# Reshaping a nanobody against a D-Ala-D-Ala dipeptidase

The nanobody covered a mixed surface on the D-Ala-D-Ala dipeptidase from Hymenobacter, where short strands, helices and loops presented aromatic rings and small nonpolar side chains among scattered charges. All structures and binding effects described here, however plausible, were computed rather than measured.

Target sequence: MAAEPSAFSITTSAAEYRRYLLGNAEGEMLDVAKLIPGLVLDLRFATAQTLLGRPLYARARALLRRPVAEALQRVQATLSGWGLGLCLYDAYHPYSLTTELMCPPDKLVDPPWSHLPHTRGCAVGVGLIELASQRPLPLPTDFHEYQPATHSGYGQLPAHVLFNRSMLLAAMKQQGFANYPGEWWHYAHQRWADFSPLDISFEELG

Starting nanobody: EVQLVESGGGVVQPGGSLRLSCVASRITLEFSVMAWYRQTPGNQRDWLATIAPRGRTDYADSVKGRFTVSRDNAKNTVYLQMNSLRPEDTALYYCRDYLFDYWGQGTLVTVSS

Backbone model:
């Protein structure tokens, strides 16, 4: 066995998910748009702005496990004290669709480990907005734009961009999120290993 | 750049003990499921042990009872305590971060009579 068994035990049935919740209420997948009023959503994978040039799913919702959603709510609250807020690009995506997001079509393999927390409802893609104007703050690249500046340690950027990336990191880290070093926007919550990957449609989750 | 660096390998007699360390830079191990693997020439890497963020451990049957994985989040370090070493434990030992899929470069353990 090459990997931890929980990484390959995927919940594919909404009935199985609902049974799990009877004893594990914190595993509930919450709609963060409802939980966090004022959260700006820009769910790019529901649009044609994907690697495939087409939407990956017909109707996107921003879903996260309860403790993760509540942590994100606290991030938003902290940022609001600075006149800032989150822009949410990505949250839960079903296990089977994650390969389409992260791999060329001709190389269908298991999703990269770095994206398994998304399939568990425990990761987000986020940027910053100014609350008053609702305009995005400058950050190193656009979401899912890949160049050297995409990496979270890249330092040859204007001072205000470096500050904005650091502010995002600090606010997220304070609430138990870790940044994926390959993507400045990509954060996984500390509870990610507590919940199984899901391959359940947005509609069936609630 | 992210690095996982293993250390603590060396030459030891059968029945001996070694403690391996895996220190991370530019990534926190606190939230990660960390794993230890080993590899002999011409073979795939074999999983040995896993430790979850909240402390749950799991072991391969070949090392259960002899090896113990632990973590020290203040030092951003994971350990593998290896006791009752056998010649067949001779291998290159790696740590792996499951959260973001980073690997160390390995540390060599030689158990010879």
């Amino acid at each position: 066995m090459a990997a931890e068994p929980s990484a390959f035990s995927i919940t594919t049935s909404a009935a199985e998910y609902r049974r799990y919740l009877l004893g594990n209420a914190e595993g509930e997948m919450l709609d963060v748009a409802k939980l966090i009023p004022g959260l700006v959503l820009d769910l790019r994978f529901a649009t044609a702005q994907t690697l495939l040039g087409r939407p990956l799913y017909a109707r996107a919702r921003a879903l996260l496990r309860r403790p993760v959603a509540e942590a994100l709510q606290r991030v938003q609250a902290t940022l609001s004290g600075w006149g800032l807020g989150l822009c949410l690009y990505d949250a839960y995506h079903p296990y089977s669709l994650t390969t389409e997001l992260m791999c060329p079509p001709d190389k269908l393999v298991d999703p990269p480990w770095s994206h398994l927390p998304h399939t568990r409802g425990c990761a987000v893609g986020v940027g910053l907005i100014e609350l008053a104007s609702q305009r995005p703050l400058p950050l190193p690249t656009d979401f899912h734009e890949y160049q050297p500046a995409t990496h979270s340690g890249y330092g040859q950027l204007p001072a205000h961009v470096l500050f904005n990336r650091s502010m995002l990191l600090a606010a997220m880290k304070q609430q138990g999120f870790a940044n994926y070093p390959g993507e400045w926007w990509h954060y996984a919550h500390q509870r990610w290993a507590d919940f199984s990957p899901l391959d359940i449609s947005f509609e069936e989750l609630g | 750049e992210v690095q996982l660096v293993e250390s603590g390998g060396g030459v030891v007699q059968p029945g001996g003990s070694l403690r391996l360390s895996c220190v991370a830079s530019r990534i926190t191990l606190e939230f990660s499921v960390m794993a230890w693997y080993r590899q002999t020439p011409g073979n795939q890497r074999d999983w040995l042990a896993t430790i979850a963020p909240r402390g749950r451990t799991d072991y391969a049957d070949s090392v259960k009872g002899r090896f113990t994985v632990s973590r020290d989040n203040a030092k951003n370090t994971v350990y593998l305590q290896m006791n009752s070493l056998r010649p067949e434990d001779t291998a290159l030992y790696y740590c792996r971060d499951y959260l973001f899929d980073y690997w160390g470069q390995g540390t060599l353990v030689t158990v010879s009579s």

Numbering is sequential along each chain and follows no antibody scheme. A script chose the replacements, all in the binder, and applied them to the best design so far, called the reference.

## 1. p.Phe31Leu/p.Leu99Phe

In CDR1, binder Phe31 lay against target Gly176, Phe177, Ala178 and Gln190, with a backbone hydrogen bond to target Trp192. Binder Leu99, in CDR3, leaned on that same tryptophan. With the two side chains exchanged, the design was predicted to bind far worse, and the starting nanobody remained the reference. No reliable complex emerged, so lost surface at position 31 could not be distinguished from crowding at 99.

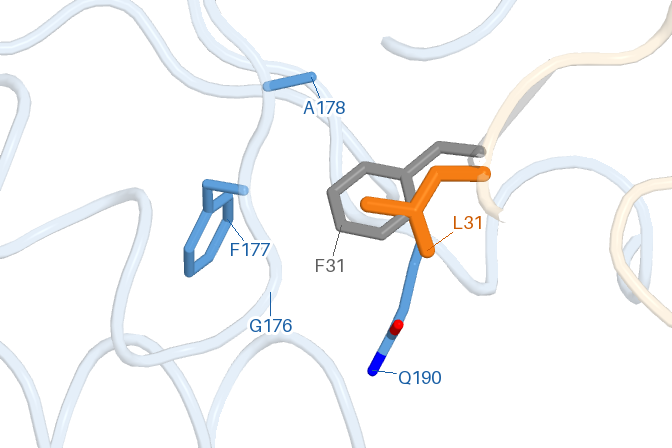
The p.Phe31Leu replacement on the earlier pose, with the old side chain gray, the new one orange, and target Gly176, Phe177, Ala178 and Gln190 blue. Dashes in these pictures mark polar contacts in a single prediction; the text goes by what most predictions agree on, which may be fewer bonds.

## 2. p.Leu99Gly

This replacement removed the binder side chain at 99, which had rested on target Trp192. Predicted affinity was far lower, and leucine stayed. The binder could not be placed with confidence. Glycine probably gave up useful hydrophobic contact with the indole, and may also have loosened CDR3.

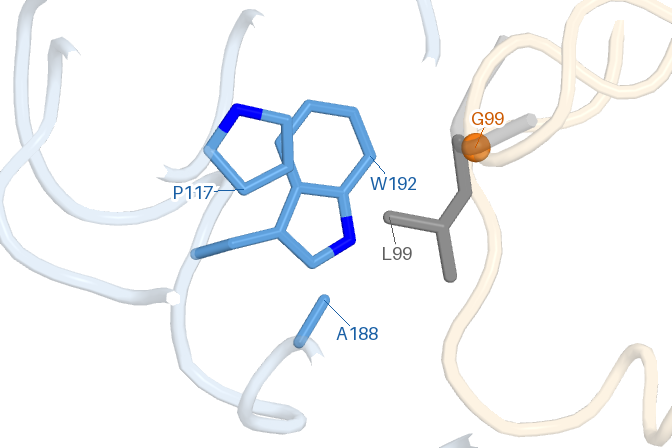
The p.Leu99Gly replacement on the earlier pose, near target Pro117, Ala188 and Trp192.

## 3. p.Val33Ile/p.Leu99Met/p.Phe100Trp/p.Tyr102Phe

Binder Val33 and Leu99 both touched target Trp192. Further along CDR3, Phe100 covered target Ala178, Asn179, Tyr180, Pro181 and Ala188, while binder Tyr102 met target Tyr180 and Pro181. The design outperformed the reference in silico, and all four replacements were carried forward.

In a shifted pose, Ile33 added target Ala193 and Met99 added target Ala188, both keeping Trp192. Binder Trp100 exchanged target Pro181 for His186, and Phe102 kept only target Tyr180. Binder Tyr98 also gained target Phe8. Fuller coverage of this largely nonpolar patch was the likely benefit, although no single replacement could be credited.

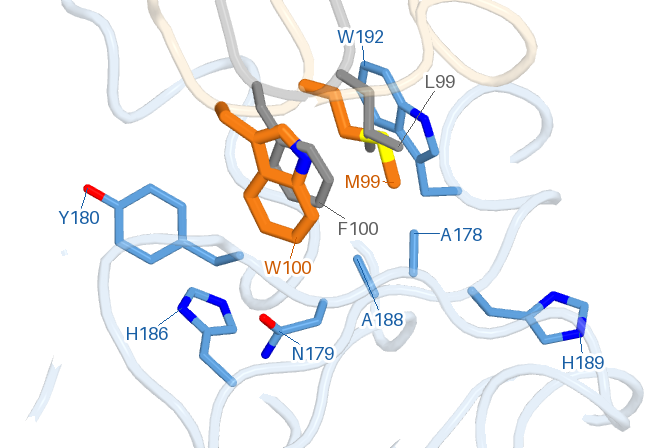
The p.Phe100Trp/p.Leu99Met replacements with target Ala178, Tyr180, His186, Ala188 and Trp192.

## 4. p.Pro53Phe/p.Asp101Asn

Binder Pro53, in CDR2, sat on target Ala193, whereas binder Asp101 had no steady partner. Predicted binding was far weaker, and neither replacement was kept. The binder moved, bringing Phe53 to target Gln190 and Asn101 to target Trp113, while its Trp100 lost target Ala178. A bulky ring in place of the compact proline may have displaced the loops, though the asparagine could have contributed.

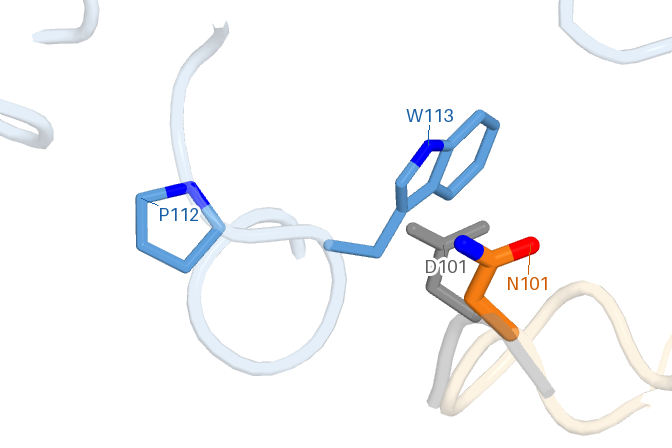
The p.Asp101Asn replacement beside target Pro112 and Trp113.

## 5. p.Ser32Asp/p.Asp101Leu

Binder Ser32 only grazed target Trp192, and binder Asp101 still lacked a lasting contact. The pair was predicted to stabilize the complex, and this design became the reference. Asp32 remained as peripheral as the serine, but Leu101 settled against target Leu116. That nonpolar pairing plausibly outweighed the loss of framework contacts from binder Tyr37 and Trp47 to the target's N-terminal region, although its effect was not separated from that of Asp32.

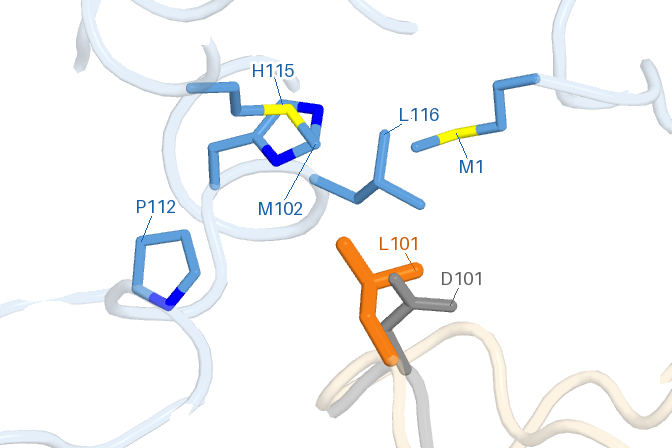
The p.Asp101Leu replacement among target Pro112, His115 and Leu116.

## 6. p.Ile33Leu/p.Trp100Tyr

Binder Ile33 contacted target Trp192 and Ala193, and binder Trp100 spanned target Ala178, Asn179, Tyr180, His186 and Ala188. The design underperformed by a wide margin in silico and was dropped. It gave no dependable pose. Both replacements were chemically conservative, which suggested that shape mattered at one site or both: the branching of isoleucine, or the breadth of the indole.

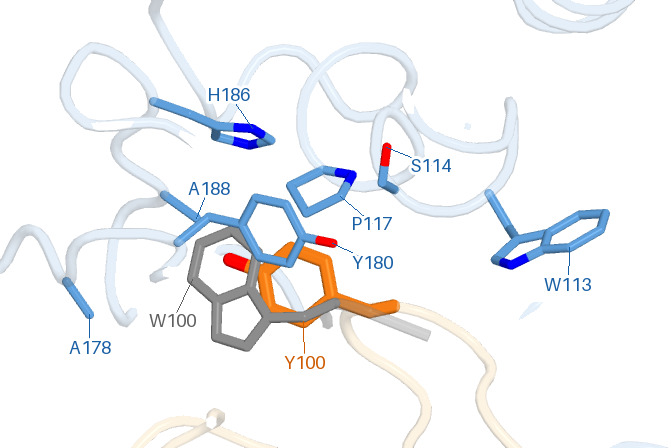
The p.Trp100Tyr replacement with target Ala178, Tyr180, His186 and Ala188.

## 7. p.Arg56Ile

In CDR2, binder Arg56 made a hydrogen bond to target Ser6. With isoleucine there, predicted affinity was essentially unchanged, and the reference kept its arginine. Ile56 merely brushed target Pro5. The hydrogen bond was apparently worth little, as is common where water can satisfy the same groups.

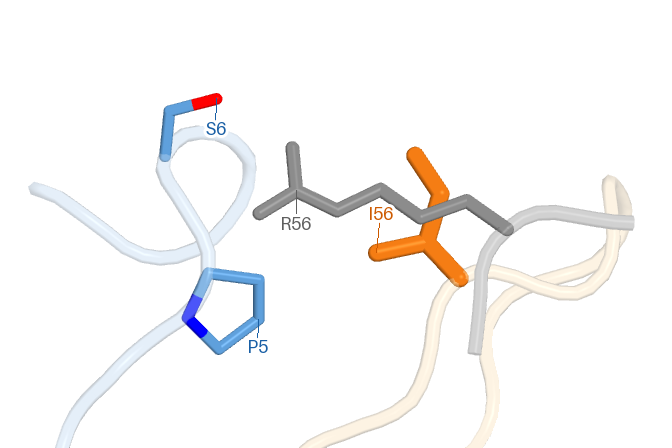
The p.Arg56Ile replacement beside target Pro5 and Ser6.

## 8. p.Ile33Val/p.Met99Leu/p.Trp100Phe/p.Leu101Asp

Four binder positions returned to their starting residues. In the reference, Ile33 and Met99 lay on target Trp192, Trp100 covered the patch around target Tyr180, and Leu101 met target Leu116. The design was predicted to bind far worse and was set aside. No convincing binding mode was found. The result supported the value of these four hydrophobic side chains as a group, without showing which mattered most.

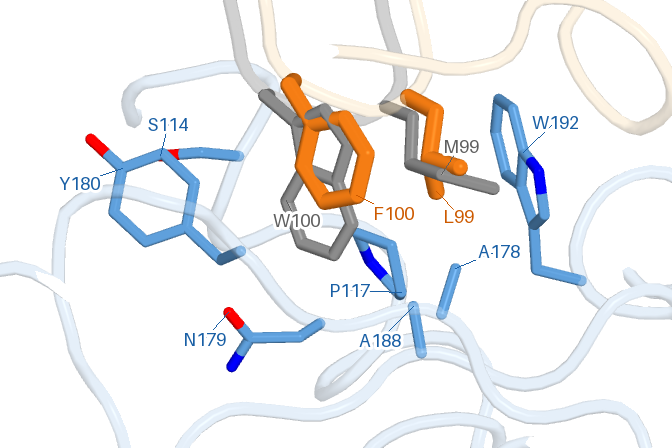
The p.Trp100Phe/p.Met99Leu replacements near target Ala178, Tyr180, Ala188 and Trp192.

## 9. p.Ile33Pro/p.Arg54Gly

Binder Ile33 rested on target Trp192 and Ala193. Binder Arg54 formed a salt bridge with target Asp194, while lying near the like charge of target Arg191. The replacements were predicted to destabilize the complex severely, and the reference stood. The binder's placement was uncertain. Glycine could not have kept the salt bridge, and either new residue could have altered its loop's backbone.

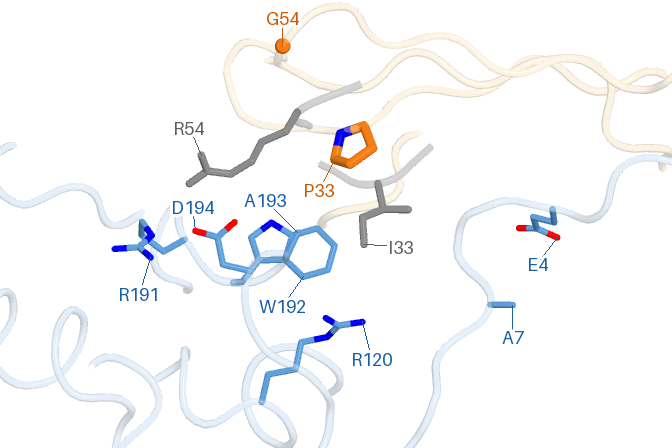
The p.Ile33Pro/p.Arg54Gly replacements with target Arg191, Trp192, Ala193 and Asp194.

## 10. p.Pro53Leu/p.Leu101Ile

Binder Pro53 touched target Ala193, and binder Leu101 touched target Leu116. Predicted binding was weaker, so both were retained. Leu53 only skimmed target Gln190 and Ala193, while Ile101 reached target Trp113 as well as Leu116. The pose shifted, and binder Trp100 lost target Ala178, as in design 4. This hinted that proline helped seat the binder, but both designs also changed position 101.

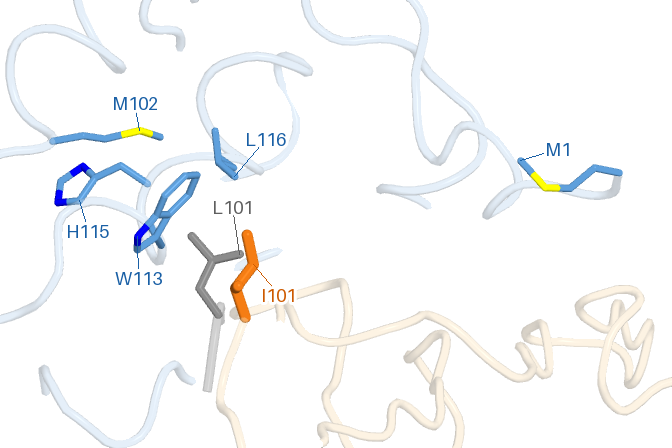
The p.Leu101Ile replacement near target Trp113, His115 and Leu116.

## 11. p.Thr50Val

Binder Thr50, in CDR2, had no persistent contact with the target. With valine, predicted affinity was higher, and the design became the reference. Val50 nestled against target Phe8 and Trp113, and binder Ala52 also gained target Phe8. Valine is about the size of threonine, with a methyl in place of the hydroxyl, so the gain probably came from offering the two aromatic rings a nonpolar surface that was cheaper to bury.

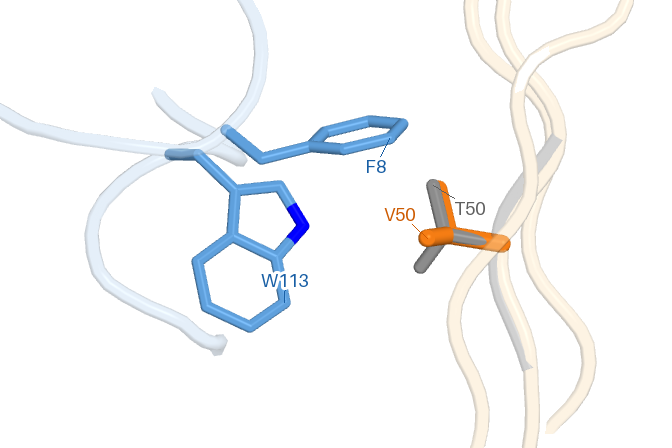
The p.Thr50Val replacement with target Phe8 and Trp113, the old binder laid onto the new pose.

## 12. p.Phe31Val

Binder Phe31 now lay against target Gln190 and retained its backbone hydrogen bond to target Trp192. The valine design underperformed in silico and was not kept. Val31 preserved both interactions, so the contacts did not explain the loss. The ring may have buried more surface or supported the shape of CDR1.

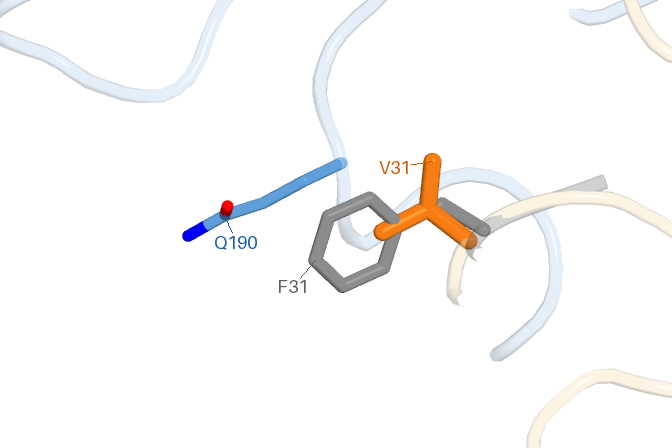
The p.Phe31Val replacement beside target Gln190.

## 13. p.Ile33Val/p.Tyr98Ala

Binder Ile33 covered target Trp192 and Ala193, while Tyr98 in CDR3 lay along target Trp113 and Ser114. With both shortened, predicted binding was much weaker, and the reference held. Val33 kept target Trp192 but traded Ala193 for Trp113, and Ala98 still touched the tyrosine's partners. Smaller side chains probably filled the interface less completely, even while staying in contact.

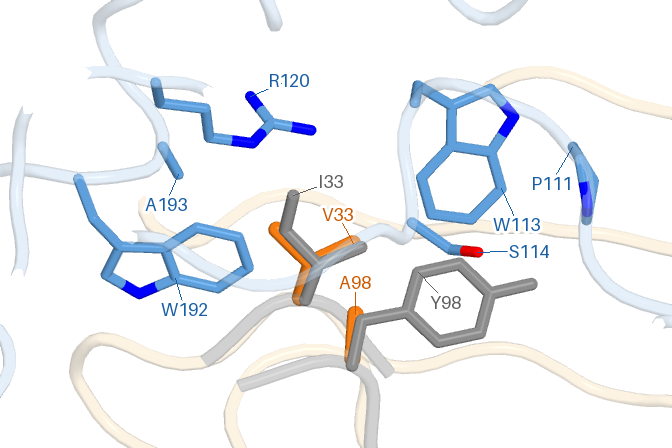
The p.Tyr98Ala/p.Ile33Val replacements with target Trp113, Ser114, Trp192 and Ala193.

## 14. p.Arg56Tyr/p.Phe102Leu

In this reference, binder Arg56 lay across target Glu4 and Phe8, and binder Phe102 met target Tyr180. The design was predicted to bind far worse and was discarded. There was no trustworthy complex to inspect. The earlier tolerance of isoleucine at 56 cast suspicion on losing the ring at 102, but the arginine's contacts had since changed, and tyrosine might itself have fitted poorly.

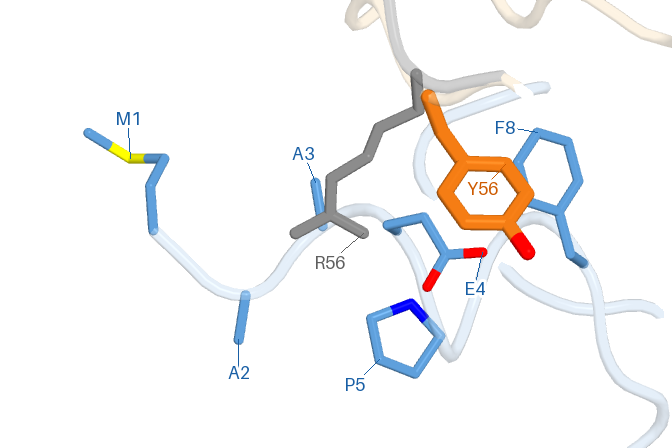
The p.Arg56Tyr replacement on the earlier pose, near target Glu4, Pro5 and Phe8.

## 15. p.Asp58Val/p.Arg96Tyr

Binder Asp58 had no stable target partner, whereas Arg96 in CDR3 formed a salt bridge with target Asp110. Predicted affinity was far lower, and neither replacement was adopted. Val58 found target Pro5, but Tyr96 held no steady contact. As the pose moved, binder Tyr37 lost its hydrogen bond to target Asp110, binder Trp47 left target Pro111, and binder Ala52 left target Phe8. Losing the charge pair may have released this edge of the interface, although position 58 could also have been responsible.

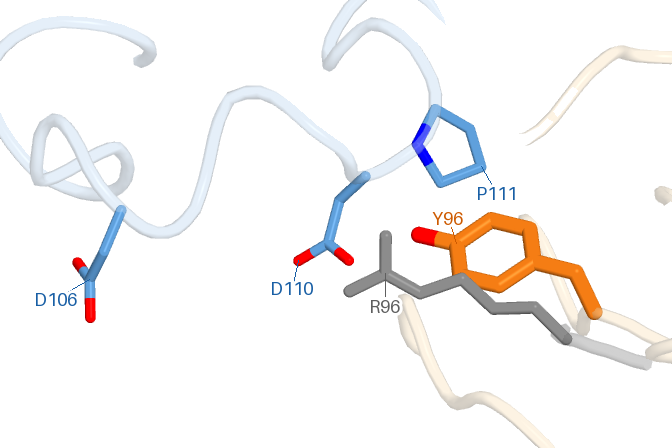
The p.Arg96Tyr replacement with target Asp106, Asp110 and Pro111.

## 16. p.Asp58Gly/p.Leu101Phe

Binder Asp58, without a regular target contact, was replaced together with Leu101, the partner of target Leu116. The design underperformed heavily in silico, leaving the reference unchanged. Gly58 made no lasting contact, and Phe101 touched target Trp113 and Leu116. The binder shifted, and its Tyr37, Trp47 and Ala52 lost the same contacts as in design 15. Both designs removed Asp58, suggesting an indirect structural role, though the larger ring at 101 could also have moved the binder.

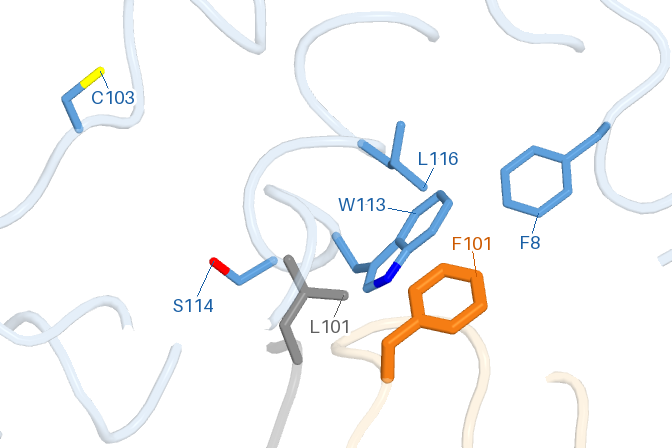
The p.Leu101Phe replacement among target Phe8, Trp113, Ser114 and Leu116.

## 17. p.Ile33Gln/p.Phe102Val

Binder Ile33 sat against target Trp192 and Ala193, and binder Phe102 against target Tyr180. The pair was predicted to destabilize the complex greatly and was not carried forward. The binding geometry remained unresolved. A polar amide would probably have suited the tryptophan patch poorly, and valine may have been too short to reach the tyrosine.

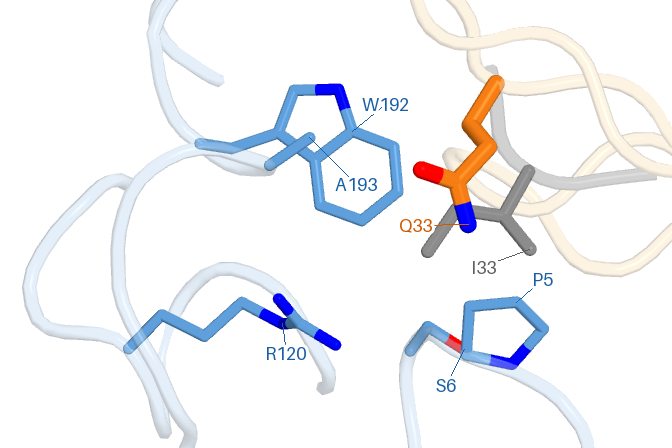
The p.Ile33Gln replacement near target Arg120, Trp192 and Ala193.

## The resulting nanobody and the target's preferences

Design 11 was the best overall and was predicted to bind far better than the start, with a confidently modelled interface. It carried p.Ser32Asp/p.Val33Ile/p.Thr50Val/p.Leu99Met/p.Phe100Trp/p.Asp101Leu/p.Tyr102Phe.

Final sequence: EVQLVESGGGVVQPGGSLRLSCVASRITLEFDIMAWYRQTPGNQRDWLAVIAPRGRTDYADSVKGRFTVSRDNAKNTVYLQMNSLRPEDTALYYCRDYMWLFWGQGTLVTVSS

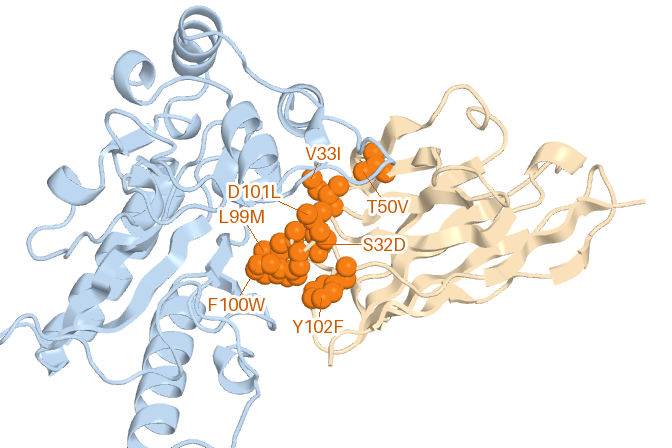
The whole final complex, with the target pale blue, the binder pale orange, and side chains that differ from the start as orange spheres.

The predictions favored closely fitted hydrophobic side chains: binder Ile33 and Met99 on target Trp192, a broad Trp100 across target Ala178, Tyr180, His186 and Ala188, and an aromatic residue at binder 102 beside target Tyr180. They also favored a small nonpolar Val50 against target Phe8 and Trp113, the only gain traced to one replacement, along with binder Tyr98 on target Trp113, Leu101 on target Leu116 and Phe31 on target Gln190. Binder Arg54 and Arg96 supplied salt bridges to target Asp194 and Asp110.

Single replacements argued against removing the side chain at binder 99 or shrinking Phe31 to valine. Combined replacements argued, less directly, against changing binder Ile33, Pro53 or Asp58, trimming the CDR3 aromatics, or giving up either salt bridge. New contacts elsewhere did not raise predicted affinity when they came with a shift that pulled binder Trp100 from target Ala178, or the framework from target Asp110 and Pro111.